Designing a minibinder against a rubrerythrin diiron-binding domain

The target, a rubrerythrin diiron-binding domain-containing protein from a candidate division WOR-3 bacterium: MTTDSEILAGLRDAILTEHTGSSFYTIAAENTEDPKGREVFRMLAAEEDLHQRYLKKQYALIAGGRDPDPLAVSDTAALLEGDSPVFSTGIRDRIADAHREMTVLSVGLQLELNTISRYRELAERAGRPGLREFYDQLRTWEEGHARALERQSRLLREAYWDAAGFAPF

The starting binder, 70 residues long: SDSPSSAEREALQVALVLAFLALRKGDRDGDDDPIRRLIRFLEELARSVPSPGIASRIRFVIRILRRRLR

Folding the sequences together gives this model.
Amino acid sequence: MTTDSEILAGLRDAILTEHTGSSFYTIAAENTEDPKGREVFRMLAAEEDLHQRYLKKQYALIAGGRDPDPLAVSDTAALLEGDSPVFSTGIRDRIADAHREMTVLSVGLQLELNTISRYRELAERAGRPGLREFYDQLRTWEEGHARALERQSRLLREAYWDAAGFAPF
Amino acid sequence: SDSPSSAEREALQVALVLAFLALRKGDRDGDDDPIRRLIRFLEELARSVPSPGIASRIRFVIRILRRRLR
Repeated sequence: MTTDSEILAGLRDAILTEHTGSSFYTIAAENTEDPKGREVFRMLAAEEDLHQRYLKKQYALIAGGRDPDPLAVSDTAALLEGDSPVFSTGIRDRIADAHREMTVLSVGLQLELNTISRYRELAERAGRPGLREFYDQLRTWEEGHARALERQSRLLREAYWDAAGFAPF
Repeated sequence: SDSPSSAEREALQVALVLAFLALRKGDRDGDDDPIRRLIRFLEELARSVPSPGIASRIRFVIRILRRRLR
């Protein structure tokens, strides 16, 4: 049986996780010169801030002896899963920028995979059905982020291969 | 517990990656604004970390970045 102290410690880890992600995506946006890529990172940073606000509300509820609220917001990461490339055409003239952008996407993906694993563990140890459901919803949301980053990484790699003239026929 | 959580260790890893990115951009562009913005975010991050050892290491990264600005 998970104690209230353990539950609140888990929420603090989750809040730190979302703050770390928001900081990463904010700086990534500021280090991305392509306007489409910058917009994607800004959207991800805003979603991490939203997650942080939800987690702080849950923390306050549980610290006050209340039951957790279920999370019932739309997953906006689906809007990032379109077939449009994250980065503008003309990547051929920005090969060095493409390598940096691929590195940022790779790090972002690893952060999302770590976050998915962390929420899975927190859900398993939640000790309350409402809190388990809350963590499962956050995990599903972060899985959407991972899919968006994987797609954008693939699109960037394909654009790079086309620009470099190495794409197979 | 005395051991940092996985979330705390990740925060330090992110601080190091972001410092790398900000320093590379500054070297390439000659613009220190990314370093200044990163210092602000790392200060917030260090305050959020309960483990004194992790917080101290993030603050060490901040000190390296500040020396670059001088």

The site is a helical surface of the target, taking in residues between R12 and N31 and between T103 and R118. Hydrophobic L16, F24, I27 and L111 lie among polar residues such as H19, S23, E30 and R118, and the binder meets them with helices 1 and 2. Nothing here comes from a binding measurement; every structure and effect is predicted. Each mutant is made from, and compared with, the best design so far, called the template.

1. Binder E44, in helix 2, only grazes target H19. Is the E44Y mutant expected to bind less well than the template? Prediction: yes, less well. The tyrosine packs against H19, and binder F41 and L45 gain contacts with target T20 and L16. These additions do not explain the decline, and the starting design remains the template.

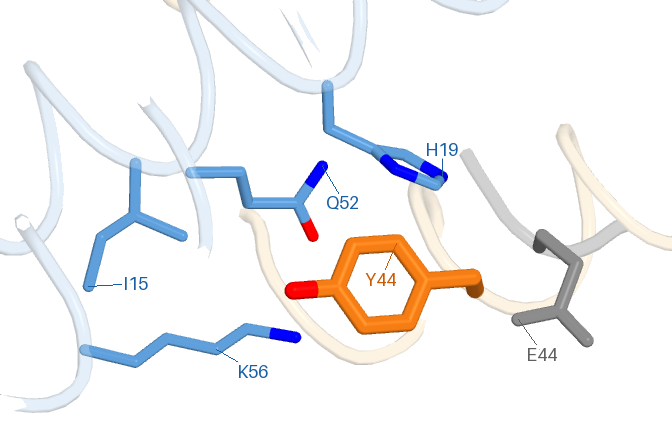
E44Y near target I15, H19, Q52 and K56, with the old side chain gray, the new one orange and target residues blue. Throughout, dashed lines are the polar contacts of just the one model drawn; only those that persist from model to model count as bonds in the text.

2. Binder S48, a turn farther along helix 2, brushes target L16 and H19. Suppose we claim that S48L would impair recognition of the target. True? Prediction: not true; recognition would improve. Leucine packs against target I15, L16 and H19, while binder L45 reaches L16 and the backbone of binder F41 hydrogen-bonds to H19. The likely gain comes from covering a hydrophobic patch that the small, polar serine leaves open. S48L joins the template.

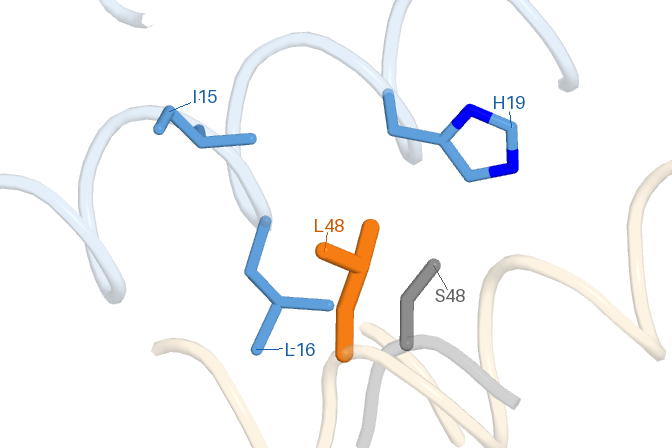
S48L beside target I15, L16 and H19.

3. Binder E44 now rests against target H19. As we decide what to keep, should we expect E44D to bind worse than the template? Prediction: no, about the same. Aspartate keeps both the negative charge and the contact with H19, so the extra length of glutamate seems unnecessary. The template retains E44.

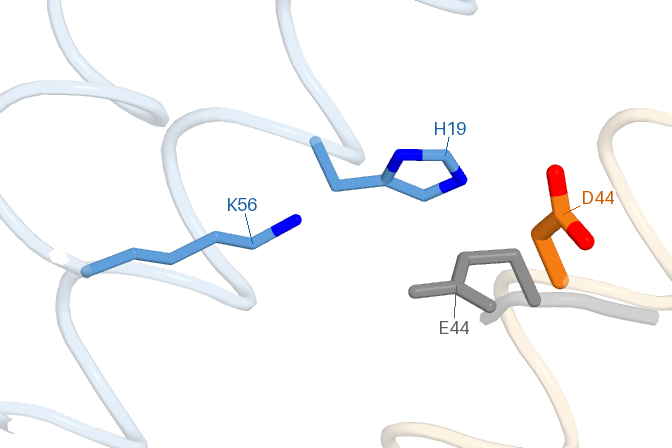
E44D with target H19 and K56.

4. In helix 2, binder P34 lightly touches target I27 and E30, while binder F41 packs on target S23, T26 and I27 and hydrogen-bonds to H19 through its backbone. Does P34Q/F41S weaken predicted binding? Prediction: no, it binds better. Q34 packs against E30 and hydrogen-bonds to it. S41 gives up the ring's packing, but keeps the backbone bond and adds a hydrogen bond to S23. Polar partners may suit these polar target residues, though we cannot divide the credit between the changes. Both are carried forward.

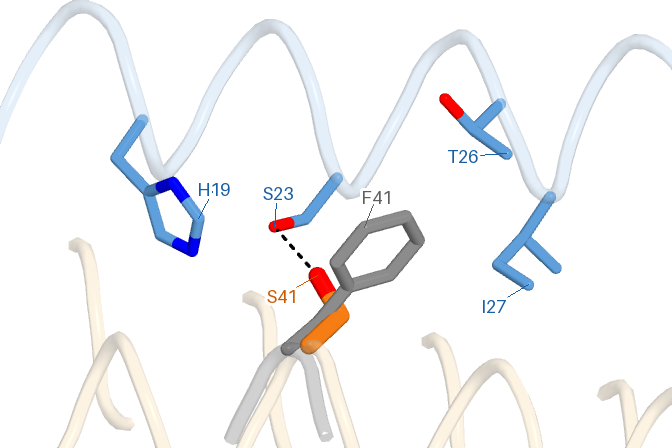
F41S with target H19, S23, T26 and I27.

5. Binder E10, in helix 1, packs on target L111, hydrogen-bonds to N114 and forms a salt bridge with R118. True or false: E10Y would impair recognition? Prediction: true, and severely. Tyrosine lies against target T20, L111 and N114, but the hydrogen bond and salt bridge are gone, and binder V14 loses touch with L111. A neutral ring appears to be a poor substitute for a carboxylate facing an amide and an arginine. E10 stays.

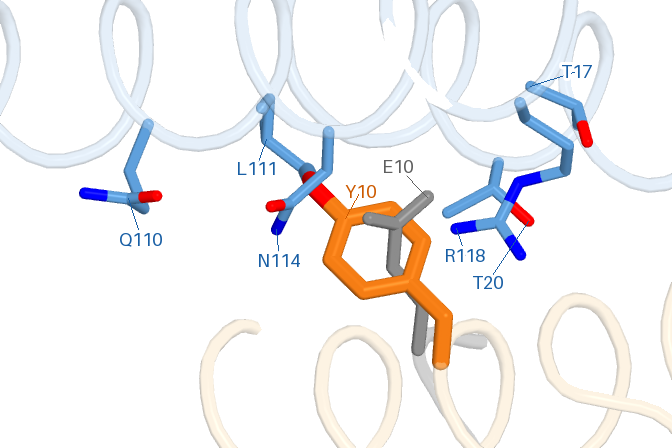
E10Y among target T17, T20, Q110, L111, N114 and R118.

6. Binder V17, in helix 1, scarcely reaches target V107, and binder P50, in a loop, has no lasting target contact. Before choosing between them, should we expect V17F/P50V to bind worse than the template? Prediction: no, it should bind better. F17 packs against target F24, T103 and V107, V50 just brushes target R12, and binder S41 gains a hydrogen bond to target H19. The ring plausibly fills a largely hydrophobic space that valine cannot span, although this pair does not isolate its effect. Both changes enter the template.

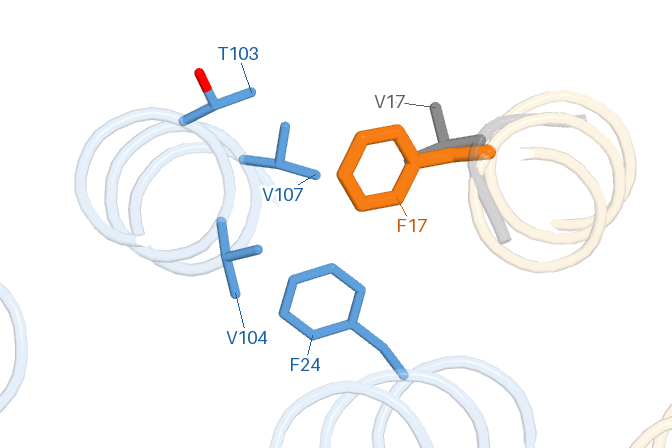
V17F with target F24, T103, V104 and V107.

7. Binder E10 holds target L111, N114 and R118, and binder S41 hydrogen-bonds to target H19 and S23. Does E10R/S41F bind less well in the model? Prediction: yes, far less well. R10 keeps only the L111 packing, and binder A7 loses target D13 and R118. F41 trades the side-chain hydrogen bonds for its earlier packing, and new contacts from binder Q34 and R47 do not rescue the mutant. Putting a positive charge near R118 is a likely cost, consistent with E10Y, but reversing F41S may contribute too. Neither change is kept.

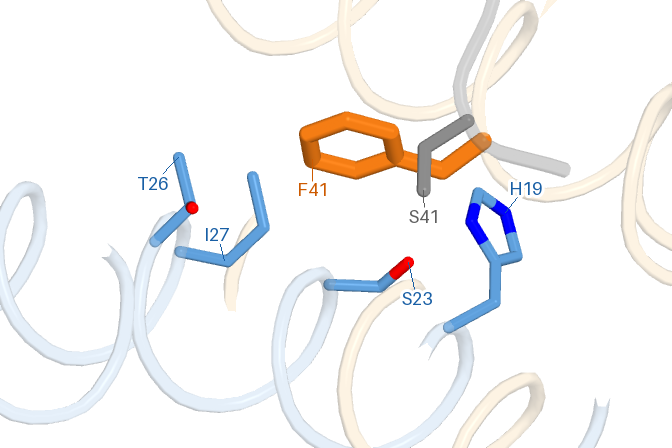
S41F with target H19, S23, T26 and I27.

8. Binder S6, at the start of helix 1, hydrogen-bonds to target R118. Consider the statement that S6G would impair recognition. Is it true? Prediction: not true; recognition stays about steady. Glycine loses the bond and hardly touches R118. That bond seems dispensable, perhaps because binder E10 still engages the same arginine. The template keeps S6.

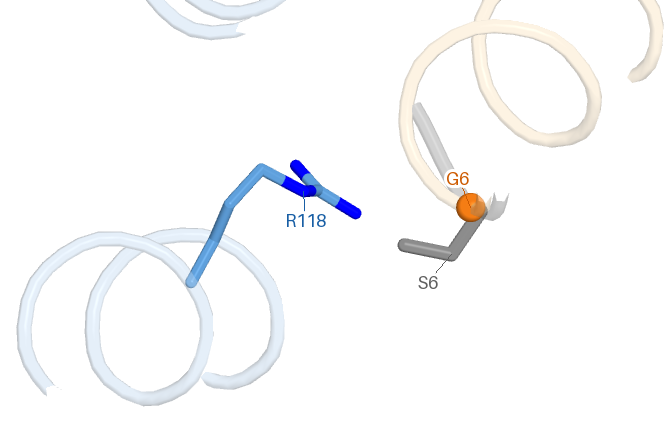
S6G next to target R118.

9. In helix 1, binder A11 sits on target L16, and binder F17 on target F24, T103 and V107. If we can keep only one design, should we expect A11V/F17A to bind worse than the template? Prediction: yes, much worse. V11 still touches L16, but A17 makes no steady contact, and binder Q34 and S41 lose hydrogen bonds to target E30 and H19. Emptying the space under the ring is the likeliest cause, though V11 is not tested alone. The template stands.

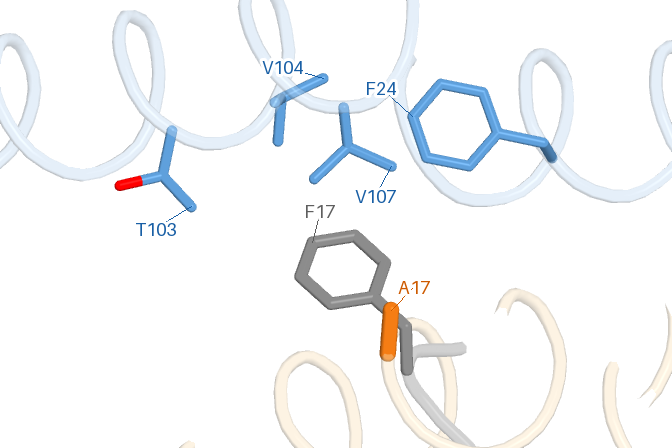
F17A with target F24, T103, V104 and V107.

10. Binder F17 covers target F24, T103 and V107, while binder L48 covers target I15, L16 and H19. Is F17V/L48F predicted to bind less well than the template? Prediction: yes, less well. V17 is left skimming V107. F48 keeps I15 and L16 but exchanges H19 for target K56. Once more, shrinking position 17 accompanies a decline, suggesting that its bulk matters; the effect of F48 cannot be separated out. Both changes are dropped.

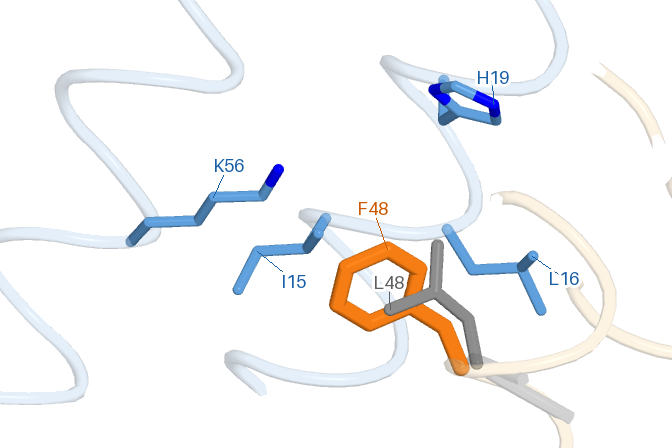
L48F with target I15, L16, H19 and K56.

11. Binder S5, in the opening loop, hydrogen-bonds to target D13, and binder L38, in helix 2, packs on target I27. S5T/L38R would impair recognition: true? Prediction: true, recognition would suffer. T5 keeps the bond and adds packing on D13. R38 still touches I27 and forms a salt bridge with target E30, but binder Q34 loses its hydrogen bond to that residue. The arginine may simply displace an existing partner while bringing charge beside hydrophobic I27. The template is unchanged.

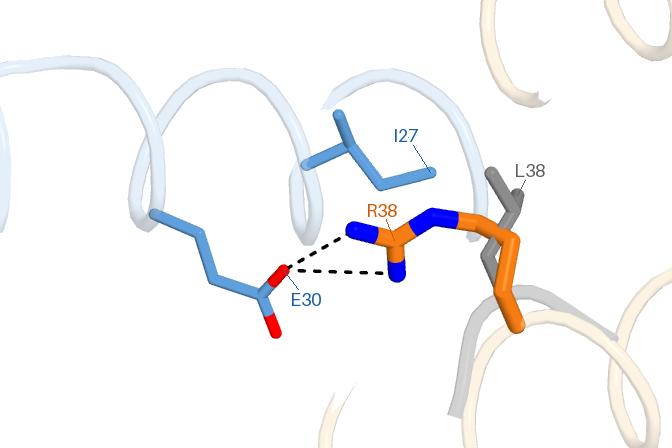
L38R with target I27 and E30.

12. Binder V14, in helix 1, packs on target T20, F24 and L111, and binder V49, in the loop after helix 2, touches target L16. In weighing V14I/V49A, should we expect worse binding than the template's? Prediction: no, about the same. I14 keeps valine's partners, while A49 lets go of L16. Nearby, binder R47 and L48 form backbone hydrogen bonds to target R12. Position 14 apparently accepts either branched hydrophobic residue, and the new bonds may offset the lost packing. The template stays as it is.

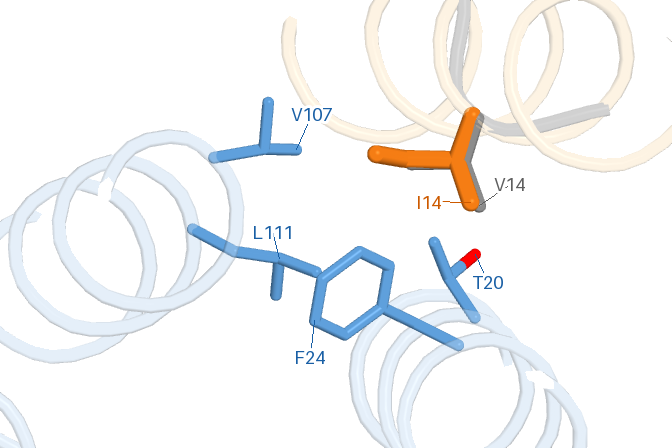
V14I with target T20, F24, V107 and L111.

13. Binder L18, in helix 1, lies on target S23, F24 and I27, and binder L38 also touches I27. Does L18N/L38R lower predicted binding? Prediction: yes, by a wide margin. N18 retains only I27, and R38 leaves I27 while pairing with target E30. Binder F17 loses target V107, and binder K25 and Q34 lose their hydrogen bonds to E30. This fall is larger than with S5T/L38R, which suggests that short, polar asparagine adds a cost by uncovering F24. Both leucines stay.

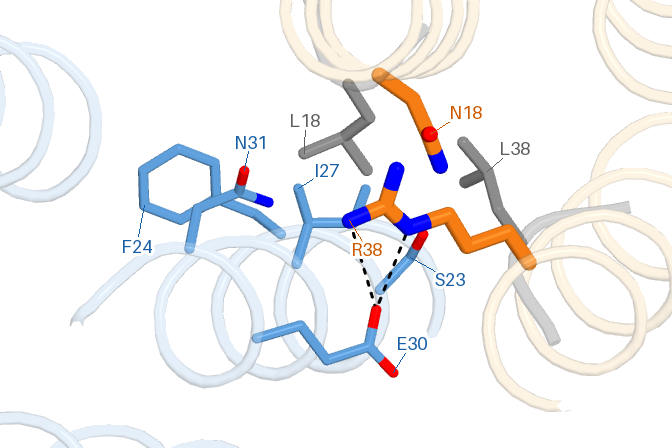
L18N/L38R with target S23, F24, I27, E30 and N31.

14. Binder L18 packs on target S23, F24 and I27, and binder E44 on target H19. Would it be true to say that L18Y/E44T impairs recognition? Prediction: true, it would be greatly impaired. Y18 keeps leucine's partners and hydrogen-bonds to the backbone of S23 and F24, and T44 still touches H19. However, binder K25 and Q34 lose their bonds to target E30. The rigid ring may shift the helices, although T44 could share the blame. Neither change goes forward.

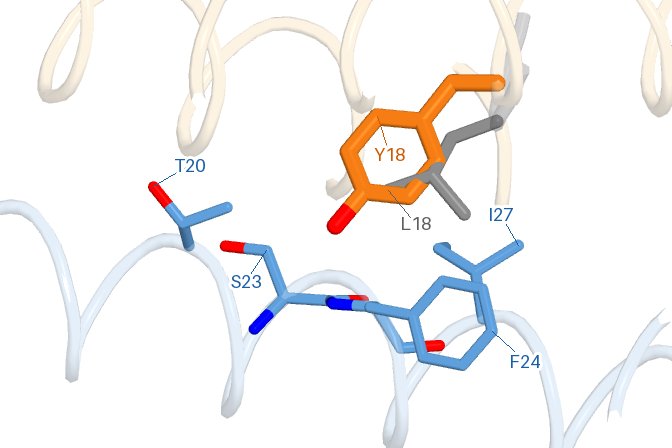
L18Y with target T20, S23, F24 and I27.

15. Binder L18 and L38 both rest on target I27, with L18 also reaching S23 and F24. For our next choice, should L18Y/L38F be expected to bind worse than the template? Prediction: yes, far worse. Y18 now touches only I27, while F38 spreads over target T26, I27 and E30. Binder F17 loses target V107, and the bonds from binder K25 and Q34 to E30 vanish again. Crowding is a reasonable inference, since both mutants carrying Y18 fare badly. We keep the template.

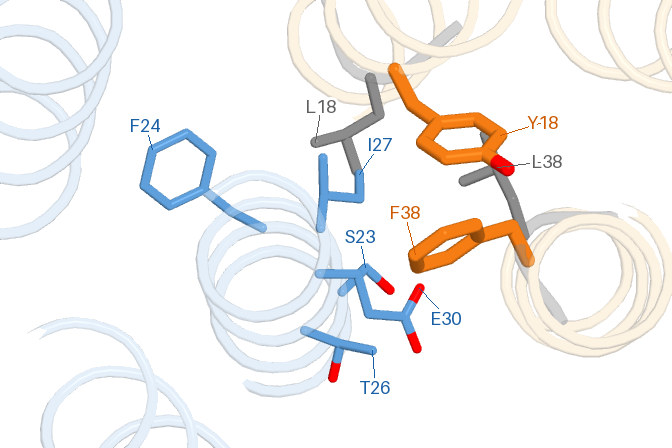
L18Y/L38F with target S23, F24, T26, I27 and E30.

16. Binder L18 covers target S23, F24 and I27, and binder L45, in helix 2, packs on target H19 and T20. Does the modelled L18K/L45E mutant bind less well? Prediction: no, about as well. K18 preserves leucine's packing and hydrogen-bonds to S23, while E45 lies against target L16 and H19. Binder Q34 gains target I27 and N31, as binder L38 loses I27 and binder L48 loses H19. Lysine's long, flexible carbon chain may stand in for leucine in a way asparagine and tyrosine cannot. With no clear gain, the template remains.

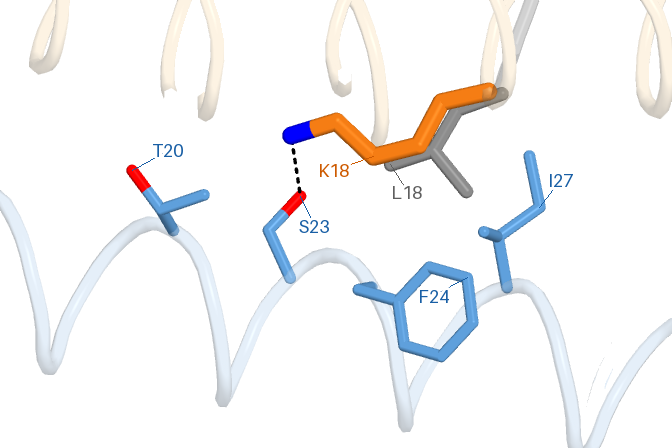
L18K with target T20, S23, F24 and I27.

17. Binder S6 hydrogen-bonds to target R118, and binder A11 sits against target L16. The claim is that S6D/A11E would impair recognition. True? Prediction: true, and heavily so. D6 only grazes R118 and forms no salt bridge. E11 packs on L16 and target T20, hydrogen-bonding to T20 and the backbone of target T17, but binder E8 loses L16 and binder L45 loses T20. Since S6G shows that the serine's bond can be spared, wedging a charged side chain in at position 11 is a plausible cause, though D6 may carry its own cost. Neither change is kept.

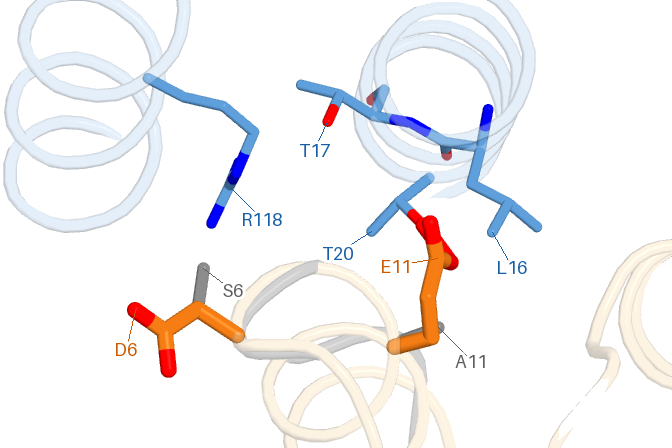
S6D/A11E with target L16, T17, T20 and R118.

The best design overall is the template established by mutant 6, carrying V17F/P34Q/F41S/S48L/P50V. It is predicted to bind far better than the starting design, and its interface is modelled with confidence.

Its sequence: SDSPSSAEREALQVALFLAFLALRKGDRDGDDDQIRRLIRSLEELARLVVSPGIASRIRFVIRILRRRLR

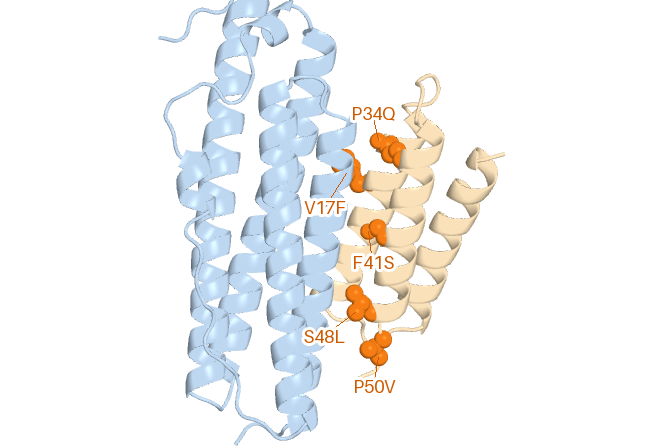
The final complex, with the target pale blue, the binder pale orange and side chains that differ from the start as orange spheres.

What, then, does this target want? On binder helix 1, the predictions favor glutamate at 10 for target N114 and R118, valine or isoleucine at 14, and phenylalanine at 17 against target F24, T103 and V107. Binder position 18 suits a slender side chain that covers target F24 and I27: leucine, or lysine when accompanied by L45E. On helix 2, they favor leucine at 48 over target I15, L16 and H19, leucine at 38 on target I27, and the polar pair Q34 and S41 facing target E30, H19 and S23.

The predictions argue against removing the acid at binder position 10 or putting tyrosine at 44. From paired changes, and so less certainly, they also disfavor shrinking 17, enlarging 11, placing asparagine or tyrosine at 18, and using arginine or phenylalanine at 38. An added hydrogen bond or salt bridge is no guarantee of better predicted binding when established contacts are lost along the way.